# Notebook: a nanobody on a Streptomyces DUF3887 domain protein

## The surface and the starting binder

The patch of target under study was largely greasy. Exposed phenylalanines on its strands formed the centre, a helix carrying alanines and a lysine ran along one side, and acidic residues sat near the edge. The target was a DUF3887 domain-containing protein from Streptomyces, and the binder was a nanobody, a single antibody domain that reaches its target mainly through three loops, CDR1, CDR2 and CDR3. Structures and outcomes alike were computed, never measured: each effect was called from how a structure prediction model rated the interface.

Target sequence: MSHNGIARGGKRRLTRAVGTVALAVSALLPAQGSALAASQDDTIALQTLDDIVKGDYTAATAHFDATVRRQLPPDALKKAWRNYEAQFGDYRSHQNPKDVAFGQFTVVSVPLRMAHGPGEFRVSFDRAGAIAGLFFLKPGT

Starting binder sequence: QVQLQESGGGLVQAGGSLRLSCAVSGITVSTNNMYWYRQAPGKQRELVAIITGSGRIGYADSAKGRFTISRDNTKNTVYLQMDNLKPEDTAVYYCNALRLAQEYWGQGTQVTVSS

Co-folded model of the target and the binder:
Amino acid sequence: MSHNGIARGGKRRLTRAVGTVALAVSALLPAQGSALAASQDDTIALQTLDDIVKGDYTAATAHFDATVRRQLPPDALKKAWRNYEAQFGDYRSHQNPKDVAFGQFTVVSVPLRMAHGPGEFRVSFDRAGAIAGLFFLKPGT
Amino acid sequence: QVQLQESGGGLVQAGGSLRLSCAVSGITVSTNNMYWYRQAPGKQRELVAIITGSGRIGYADSAKGRFTISRDNTKNTVYLQMDNLKPEDTAVYYCNALRLAQEYWGQGTQVTVSS
Repeated sequence: MSHNGIARGGKRRLTRAVGTVALAVSALLPAQGSALAASQDDTIALQTLDDIVKGDYTAATAHFDATVRRQLPPDALKKAWRNYEAQFGDYRSHQNPKDVAFGQFTVVSVPLRMAHGPGEFRVSFDRAGAIAGLFFLKPGT
Repeated sequence: QVQLQESGGGLVQAGGSLRLSCAVSGITVSTNNMYWYRQAPGKQRELVAIITGSGRIGYADSAKGRFTISRDNTKNTVYLQMDNLKPEDTAVYYCNALRLAQEYWGQGTQVTVSS
């Protein structure tokens, strides 16, 4: 996918009947529908984090809803991330996202490794897949 | 300066009701996400309710059908109406908001539900 990974591109998944190519039949379940939705939210959360970390704050706002876009335009997001790194040190890596349903929202928590200790990137998604909330946190908040 | 101030907690019998208020300054409640959290003794703080800037509302499963979040834009105040209270609802309740990805918390208000 990206591949290991996989933005993909029009044709998909089910195709993975075969062994030598990656099969990312992203599964659609009840379970599968829920897993696909969580996978899409996780993908967007991780892409947003990657955009922030590499300094592409315009790209990072691509999935913000109107409220988050108003509160965190690219310059405000940049300032918020710089302030977070001033407190927690430079970003090093992240761990796997953890998802929790909360009414109509999905809350994606991405544990962070920062130079001076652990952090958390937390993103709330509405049913349309827009980012309805975004936080840089110390753990246990 | 952003300030959040909770009030309306107290002691109530199981099955009773309380209305919590969060008076807010420095953040406009009608255009920002507002949150209620609670923390029971010895437990982690948990999200109870959200009202988004656009007015969308969410509840934790434990609060659904019993709690109602609302806001009064004229008073810049957020409310949590809590009905049919249970001993398990005993906690300090906190109002929370975000501005520029920074969290702001009130001091909390104690809710105690006796059986």

Residues were numbered sequentially along each chain shown, not by an antibody scheme.

In the starting model, binder CDR1 supplied N33, whose side chain hydrogen-bonded to the backbone of target A132, and Y35, which lay against target F135. From CDR2, I50 and T52 met target F102 and F105, while R56 formed a salt bridge with target D126. The backbone of I57 hydrogen-bonded to target Q104. Framework residues L47 and A60 also touched F102. In CDR3, L98 and E103 both rested on F135, L100 met Q71, and A101 reached L72 and A80.

## Trial 1: E to S at position 103

With E to S at position 103, the binder was predicted to bind the target more tightly, a plain improvement. Position 103 lies in CDR3, and both the old glutamate and the new serine contacted target F135. The modelled pose shifted, bringing binder L98 onto G133 and A101 onto L134, with a backbone-to-backbone hydrogen bond between A101 and F136. A likely reason is that a small, neutral serine suits an aromatic neighbour better than a charged glutamate, though the shift makes this uncertain. The mutation was carried forward into the working design.

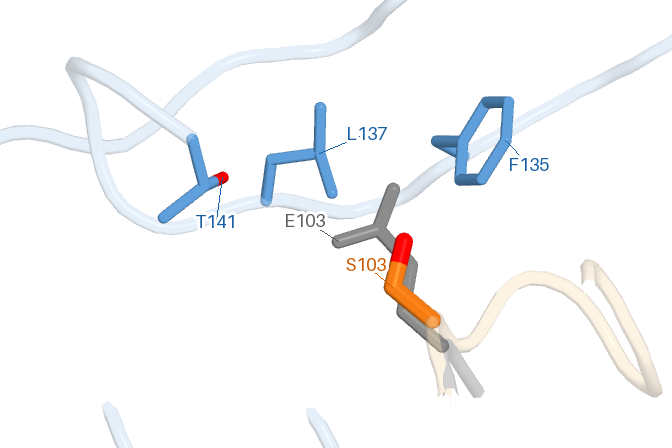
E to S at position 103, with the old side chain in gray, the new one in orange and target residues F135, L137 and T141 in blue. Only one of the repeated predictions is pictured each time, with dashes for its possible hydrogen bonds; the description keeps to bonds found in a majority of the models.

## Trial 2: R to L at position 56

For the R to L variant at position 56, the interface with the target was predicted to bind worse. This CDR2 arginine now bridged two target acids, D65 and D126, and also lay along Q104 and F105. Leucine kept the contacts with Q104 and F105 but lost both salt bridges. New contacts from I50 to F105 and from the backbone of S54 to T67 did not make up the difference. The probable cause is charge: leucine has none to offer the two aspartates. The working design kept its arginine.

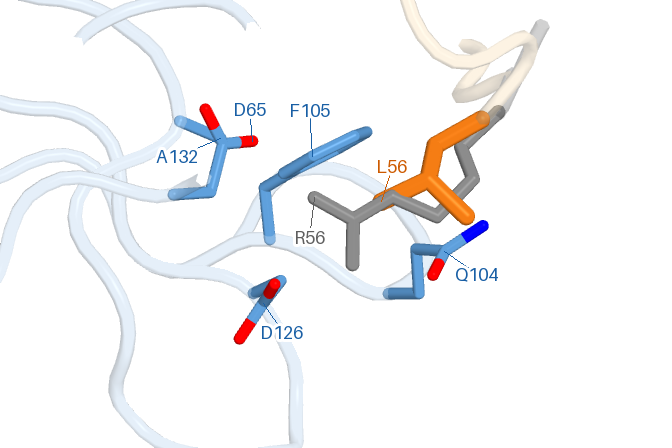
R to L at position 56, shown with target residues D65, Q104, F105, D126 and A132.

## Trial 3: G to A at position 58

G to A at position 58 was predicted to improve binding, and by a large margin. Position 58 is in CDR2, facing target F102 and F105. Glycine, with no side chain, had made only marginal contact with the two phenylalanines; alanine settled against both. R56 lost its contact with Q104 along the way. The gain probably came from the added methyl group, a small nonpolar surface offered to two aromatic rings. The working design took up the alanine.

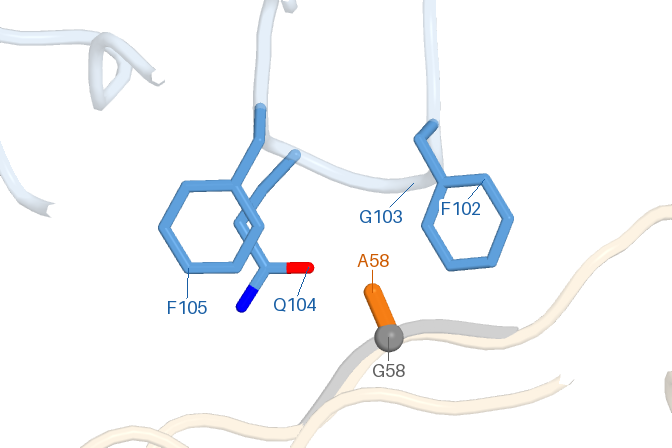
G to A at position 58, with the old binder laid onto the new pose and target residues F102, G103, Q104 and F105 drawn.

## Trial 4: L to A at position 98

Once L to A at position 98 was made, recognition of the target was predicted to improve, again by a large margin. The CDR3 leucine had spread over target G133, L134 and F135, whereas the alanine touched F135 alone. The pose shifted too. N32 came to rest on Q71, the backbone of S54 hydrogen-bonded to T67, and L100 reached A76 while leaving L72; A101 lost L134. A smaller side chain may have let the loop sit better, though with so much moving at once that is only an inference. The mutation joined the working design.

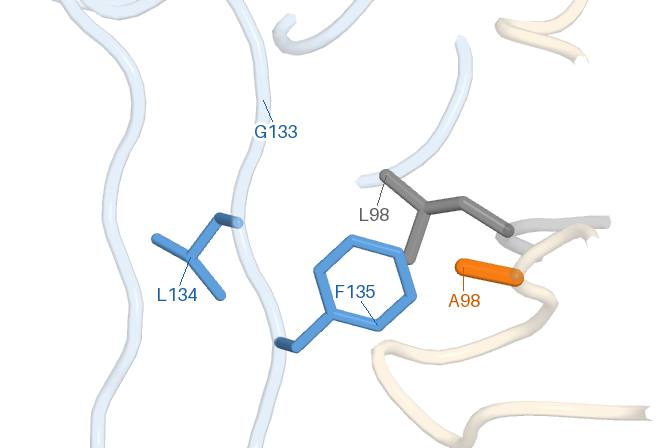
L to A at position 98, shown with target residues G133, L134 and F135.

## Trial 5: A to V at position 101

The A to V variant at position 101 was scored against the working design, and its predicted binding was judged far worse. In CDR3, A101 had nestled against target F135 and F136 and shared a backbone-to-backbone hydrogen bond with F136. With valine there, the model could not settle on a reliable placement, so no replacement contacts can be read. Valine is just as nonpolar as alanine, which points to its extra bulk as the likelier problem. The alanine stayed.

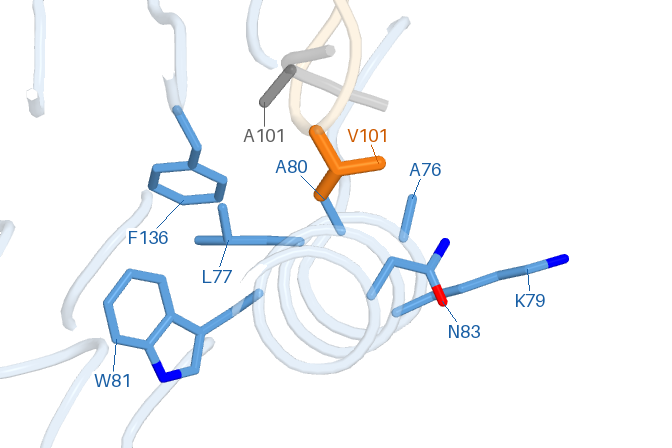
A to V at position 101, with the variant laid onto the earlier design's pose and target residues A76, L77, K79, A80, W81, N83 and F136 drawn.

## Trial 6: A to T at position 98

With A to T at position 98, the binder was predicted to bind the target less tightly. Threonine still met target F135, just as the alanine had, but nearby S103 lost its own contact with that phenylalanine. Threonine is both larger and more polar than alanine, and the larger leucine had also rated below alanine here, so size is a reasonable suspect. The working design was unchanged.

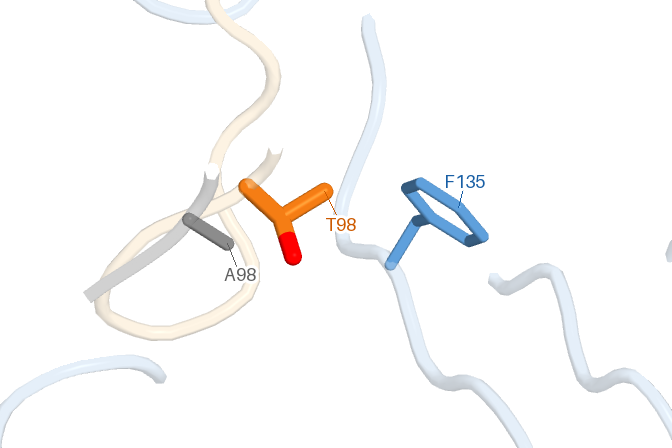
A to T at position 98, shown with target residue F135.

## Trial 7: S to A at position 54

For the S to A variant at position 54, the interface was predicted to bind about as well as before. In CDR2, the backbone of S54 had hydrogen-bonded to target T67; in the variant that bond was gone and the alanine only grazed the threonine. The contact seems to have contributed little to the prediction. With no gain to show, the mutation was not adopted.

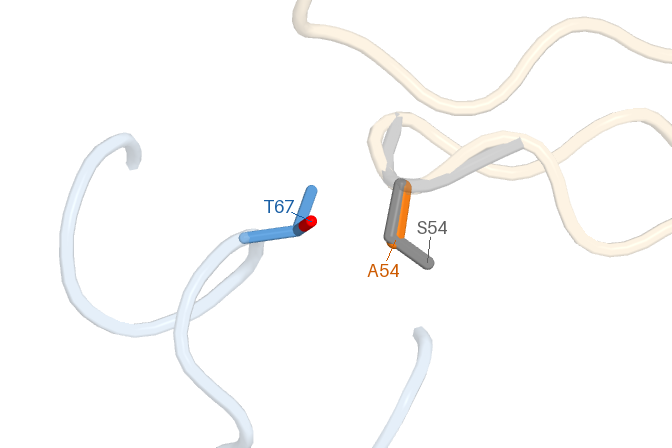
S to A at position 54, shown with target residue T67.

## Trial 8: A to T at position 97

A to T at position 97 was predicted to have almost no effect on binding. This CDR3 position sat at the margin of the interface, where the alanine came only faintly near target F135, and the threonine did no more. A side chain with so little target around it has little to gain or lose, which probably explains the result. The alanine was retained.

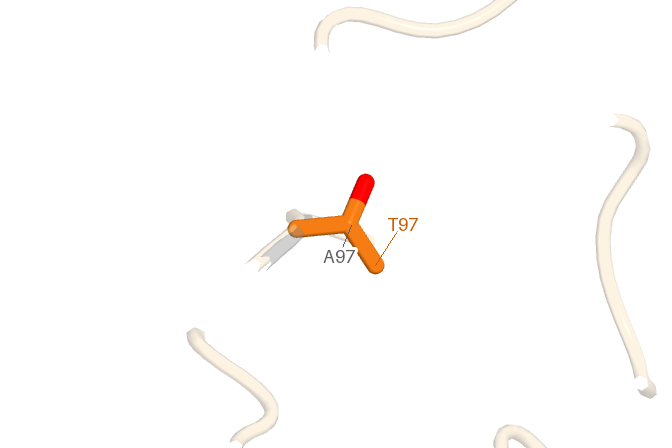
A to T at position 97, where no target residue is close enough to be drawn.

## Trial 9: N to G at position 33

Once N to G at position 33 was made, recognition of the target was predicted to deteriorate sharply. The side chain of this CDR1 asparagine had hydrogen-bonded to the backbone of target A132. Glycine has no side chain to do so, and it held no steady contact with the target. Other contacts went as well: N32 with Q71, the backbone of S54 with T67, and L100 with A76. A101 regained L134, without rescuing the prediction. Loss of the asparagine's polar group is the simplest explanation. The working design kept N33.

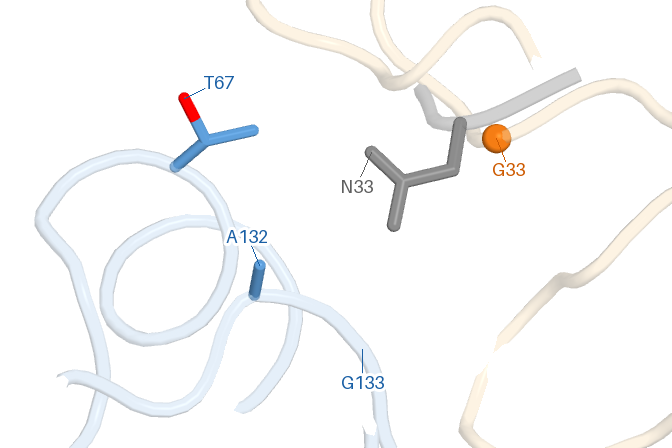
N to G at position 33, shown with target residues T67, A132 and G133.

## Trial 10: L to D at position 100

The L to D variant at position 100 was scored against the working design, and its predicted binding was judged worse. In CDR3, L100 had lain across the target helix at A76, K79 and A80. Aspartate made only slight contact with L72 and A80, and did not engage the lysine in the model. A101 also lost F135, and the S54 backbone bond to T67 disappeared. A charged side chain probably fits poorly beside the helix's alanines. Leucine remained in place.

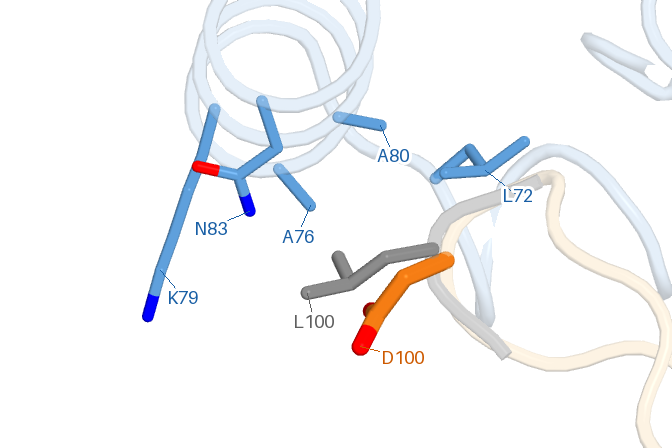
L to D at position 100, shown with target residues L72, A76, K79, A80 and N83.

## Trial 11: A to G at position 58

With A to G at position 58, the binder was predicted to bind the target far less tightly. This reversed the mutation of Trial 3, now with alanine at position 98. Contact with target F102 and F105 shrank to almost nothing, and L100 lost A80. I50 picked up F105, but that did not compensate. The same methyl group thus mattered in both backgrounds, probably by filling space beside the two phenylalanines. A58 stayed in the working design.

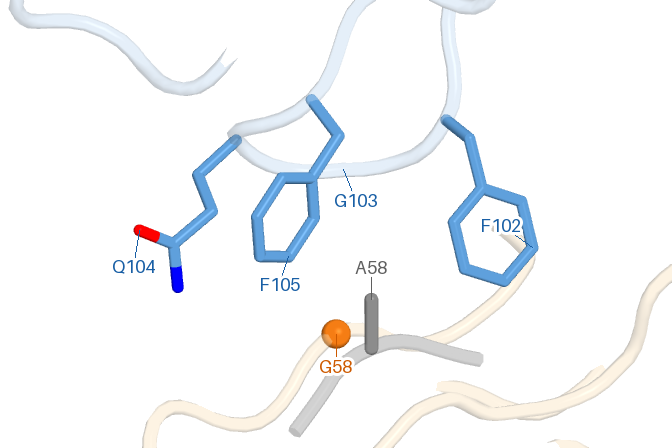
A to G at position 58, shown with target residues F102, G103, Q104 and F105.

## Trial 12: I to T at position 57

For the I to T variant at position 57, the interface was predicted to bind no differently, within a small margin. The CDR2 residue hydrogen-bonded to target Q104 through its backbone, and that bond survived the change of side chain. The S54 backbone bond to T67 was lost, again with little consequence. Since the contact here belongs to the backbone, the side chain's identity probably matters less. The isoleucine was kept.

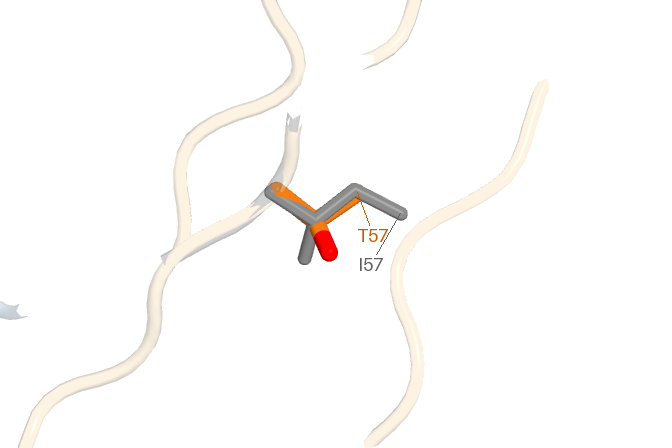
I to T at position 57, where no target residue is close enough to be drawn.

## Trial 13: A to G at position 98

A to G at position 98 was predicted to weaken binding. Glycine made only a trace of contact with target F135, where the alanine had rested firmly. Nearby L100 lost all three of its helix contacts, A76, K79 and A80. Losing the methyl group probably cost nonpolar contact, and the loop's altered placement may have added to it. The working design went on with alanine.

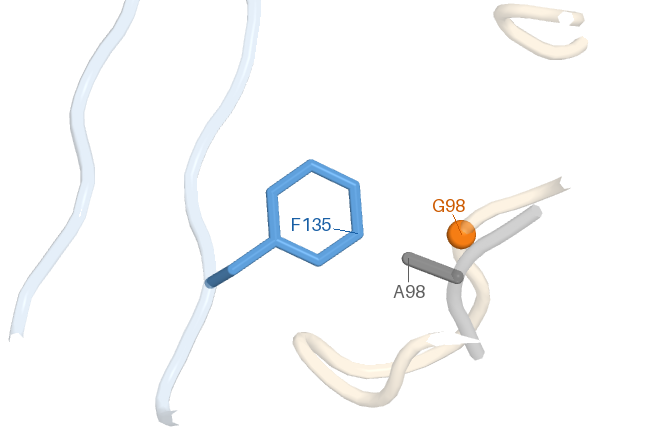
A to G at position 98, shown with target residue F135.

## Trial 14: S to W at position 54

Once S to W at position 54 was made, recognition of the target was predicted to deteriorate. The large aromatic ring found target A66, but the backbone bond to T67 was gone. Losing that bond had made little difference with alanine here, so the tryptophan itself is the likelier cause, perhaps through its bulk. The serine stayed.

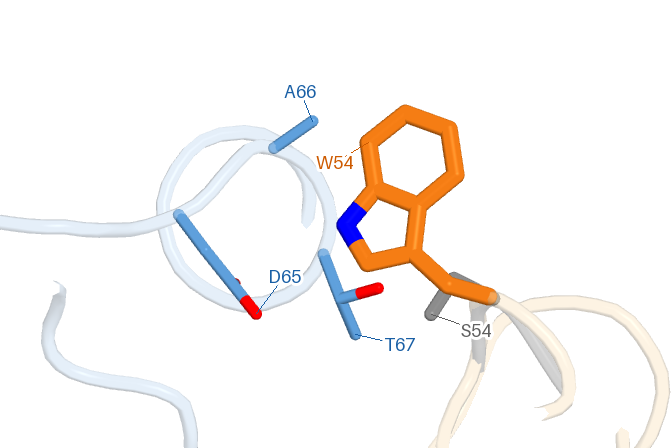
S to W at position 54, shown with target residues D65, A66 and T67.

## Trial 15: I to V at position 50

The I to V variant at position 50 was scored against the working design, and its predicted binding was judged roughly equivalent. In CDR2, both side chains lay against target F102. Valine is slightly smaller but equally nonpolar, which probably explains why so little changed. The isoleucine was kept.

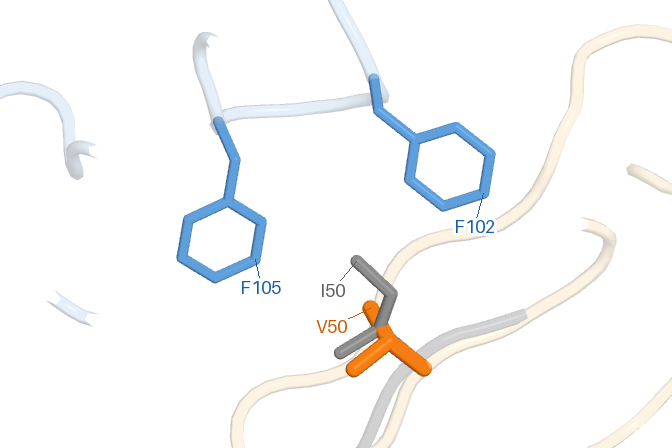
I to V at position 50, shown with target residues F102 and F105.

## The design that emerged

The best design overall was the one reached in Trial 4, carrying S103, A58 and A98 together. It was predicted to bind far better than the starting binder, with a confidently modelled interface.

Final binder sequence: QVQLQESGGGLVQAGGSLRLSCAVSGITVSTNNMYWYRQAPGKQRELVAIITGSGRIAYADSAKGRFTISRDNTKNTVYLQMDNLKPEDTAVYYCNAARLAQSYWGQGTQVTVSS

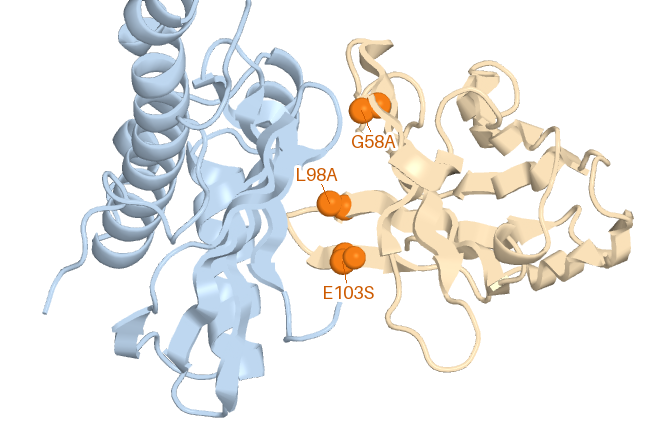
The whole final complex, with the target in pale blue, the binder in pale orange and the side chains that differ from the start as orange spheres.

## What this target wants from a binder

The predictions favor small nonpolar side chains against the target's phenylalanines. At position 58, alanine beat glycine in both directions, beside F102 and F105. At 98, next to F135, alanine rated above leucine, threonine and glycine, so both extra bulk and a bare backbone are best avoided. At 101, alanine is favored over valine, the only alternative tried.

Polar groups earn their place at specific points. N33 should keep a side chain able to hydrogen-bond to the backbone of A132; glycine cannot. R56 answers the acidic pair D65 and D126, and an uncharged leucine there was predicted to be worse. L100 should stay nonpolar against the helix at A76, K79 and A80, where aspartate fared poorly. At 103, serine was favored over glutamate, though a shifting pose leaves the reason open.

Other positions look tolerant of modest change: threonine at 97 or 57, valine at 50 and alanine at 54 all rated about the same. Tolerance has limits, since tryptophan at 54 was predicted to weaken binding. Whether any of these designs really binds remains to be tested.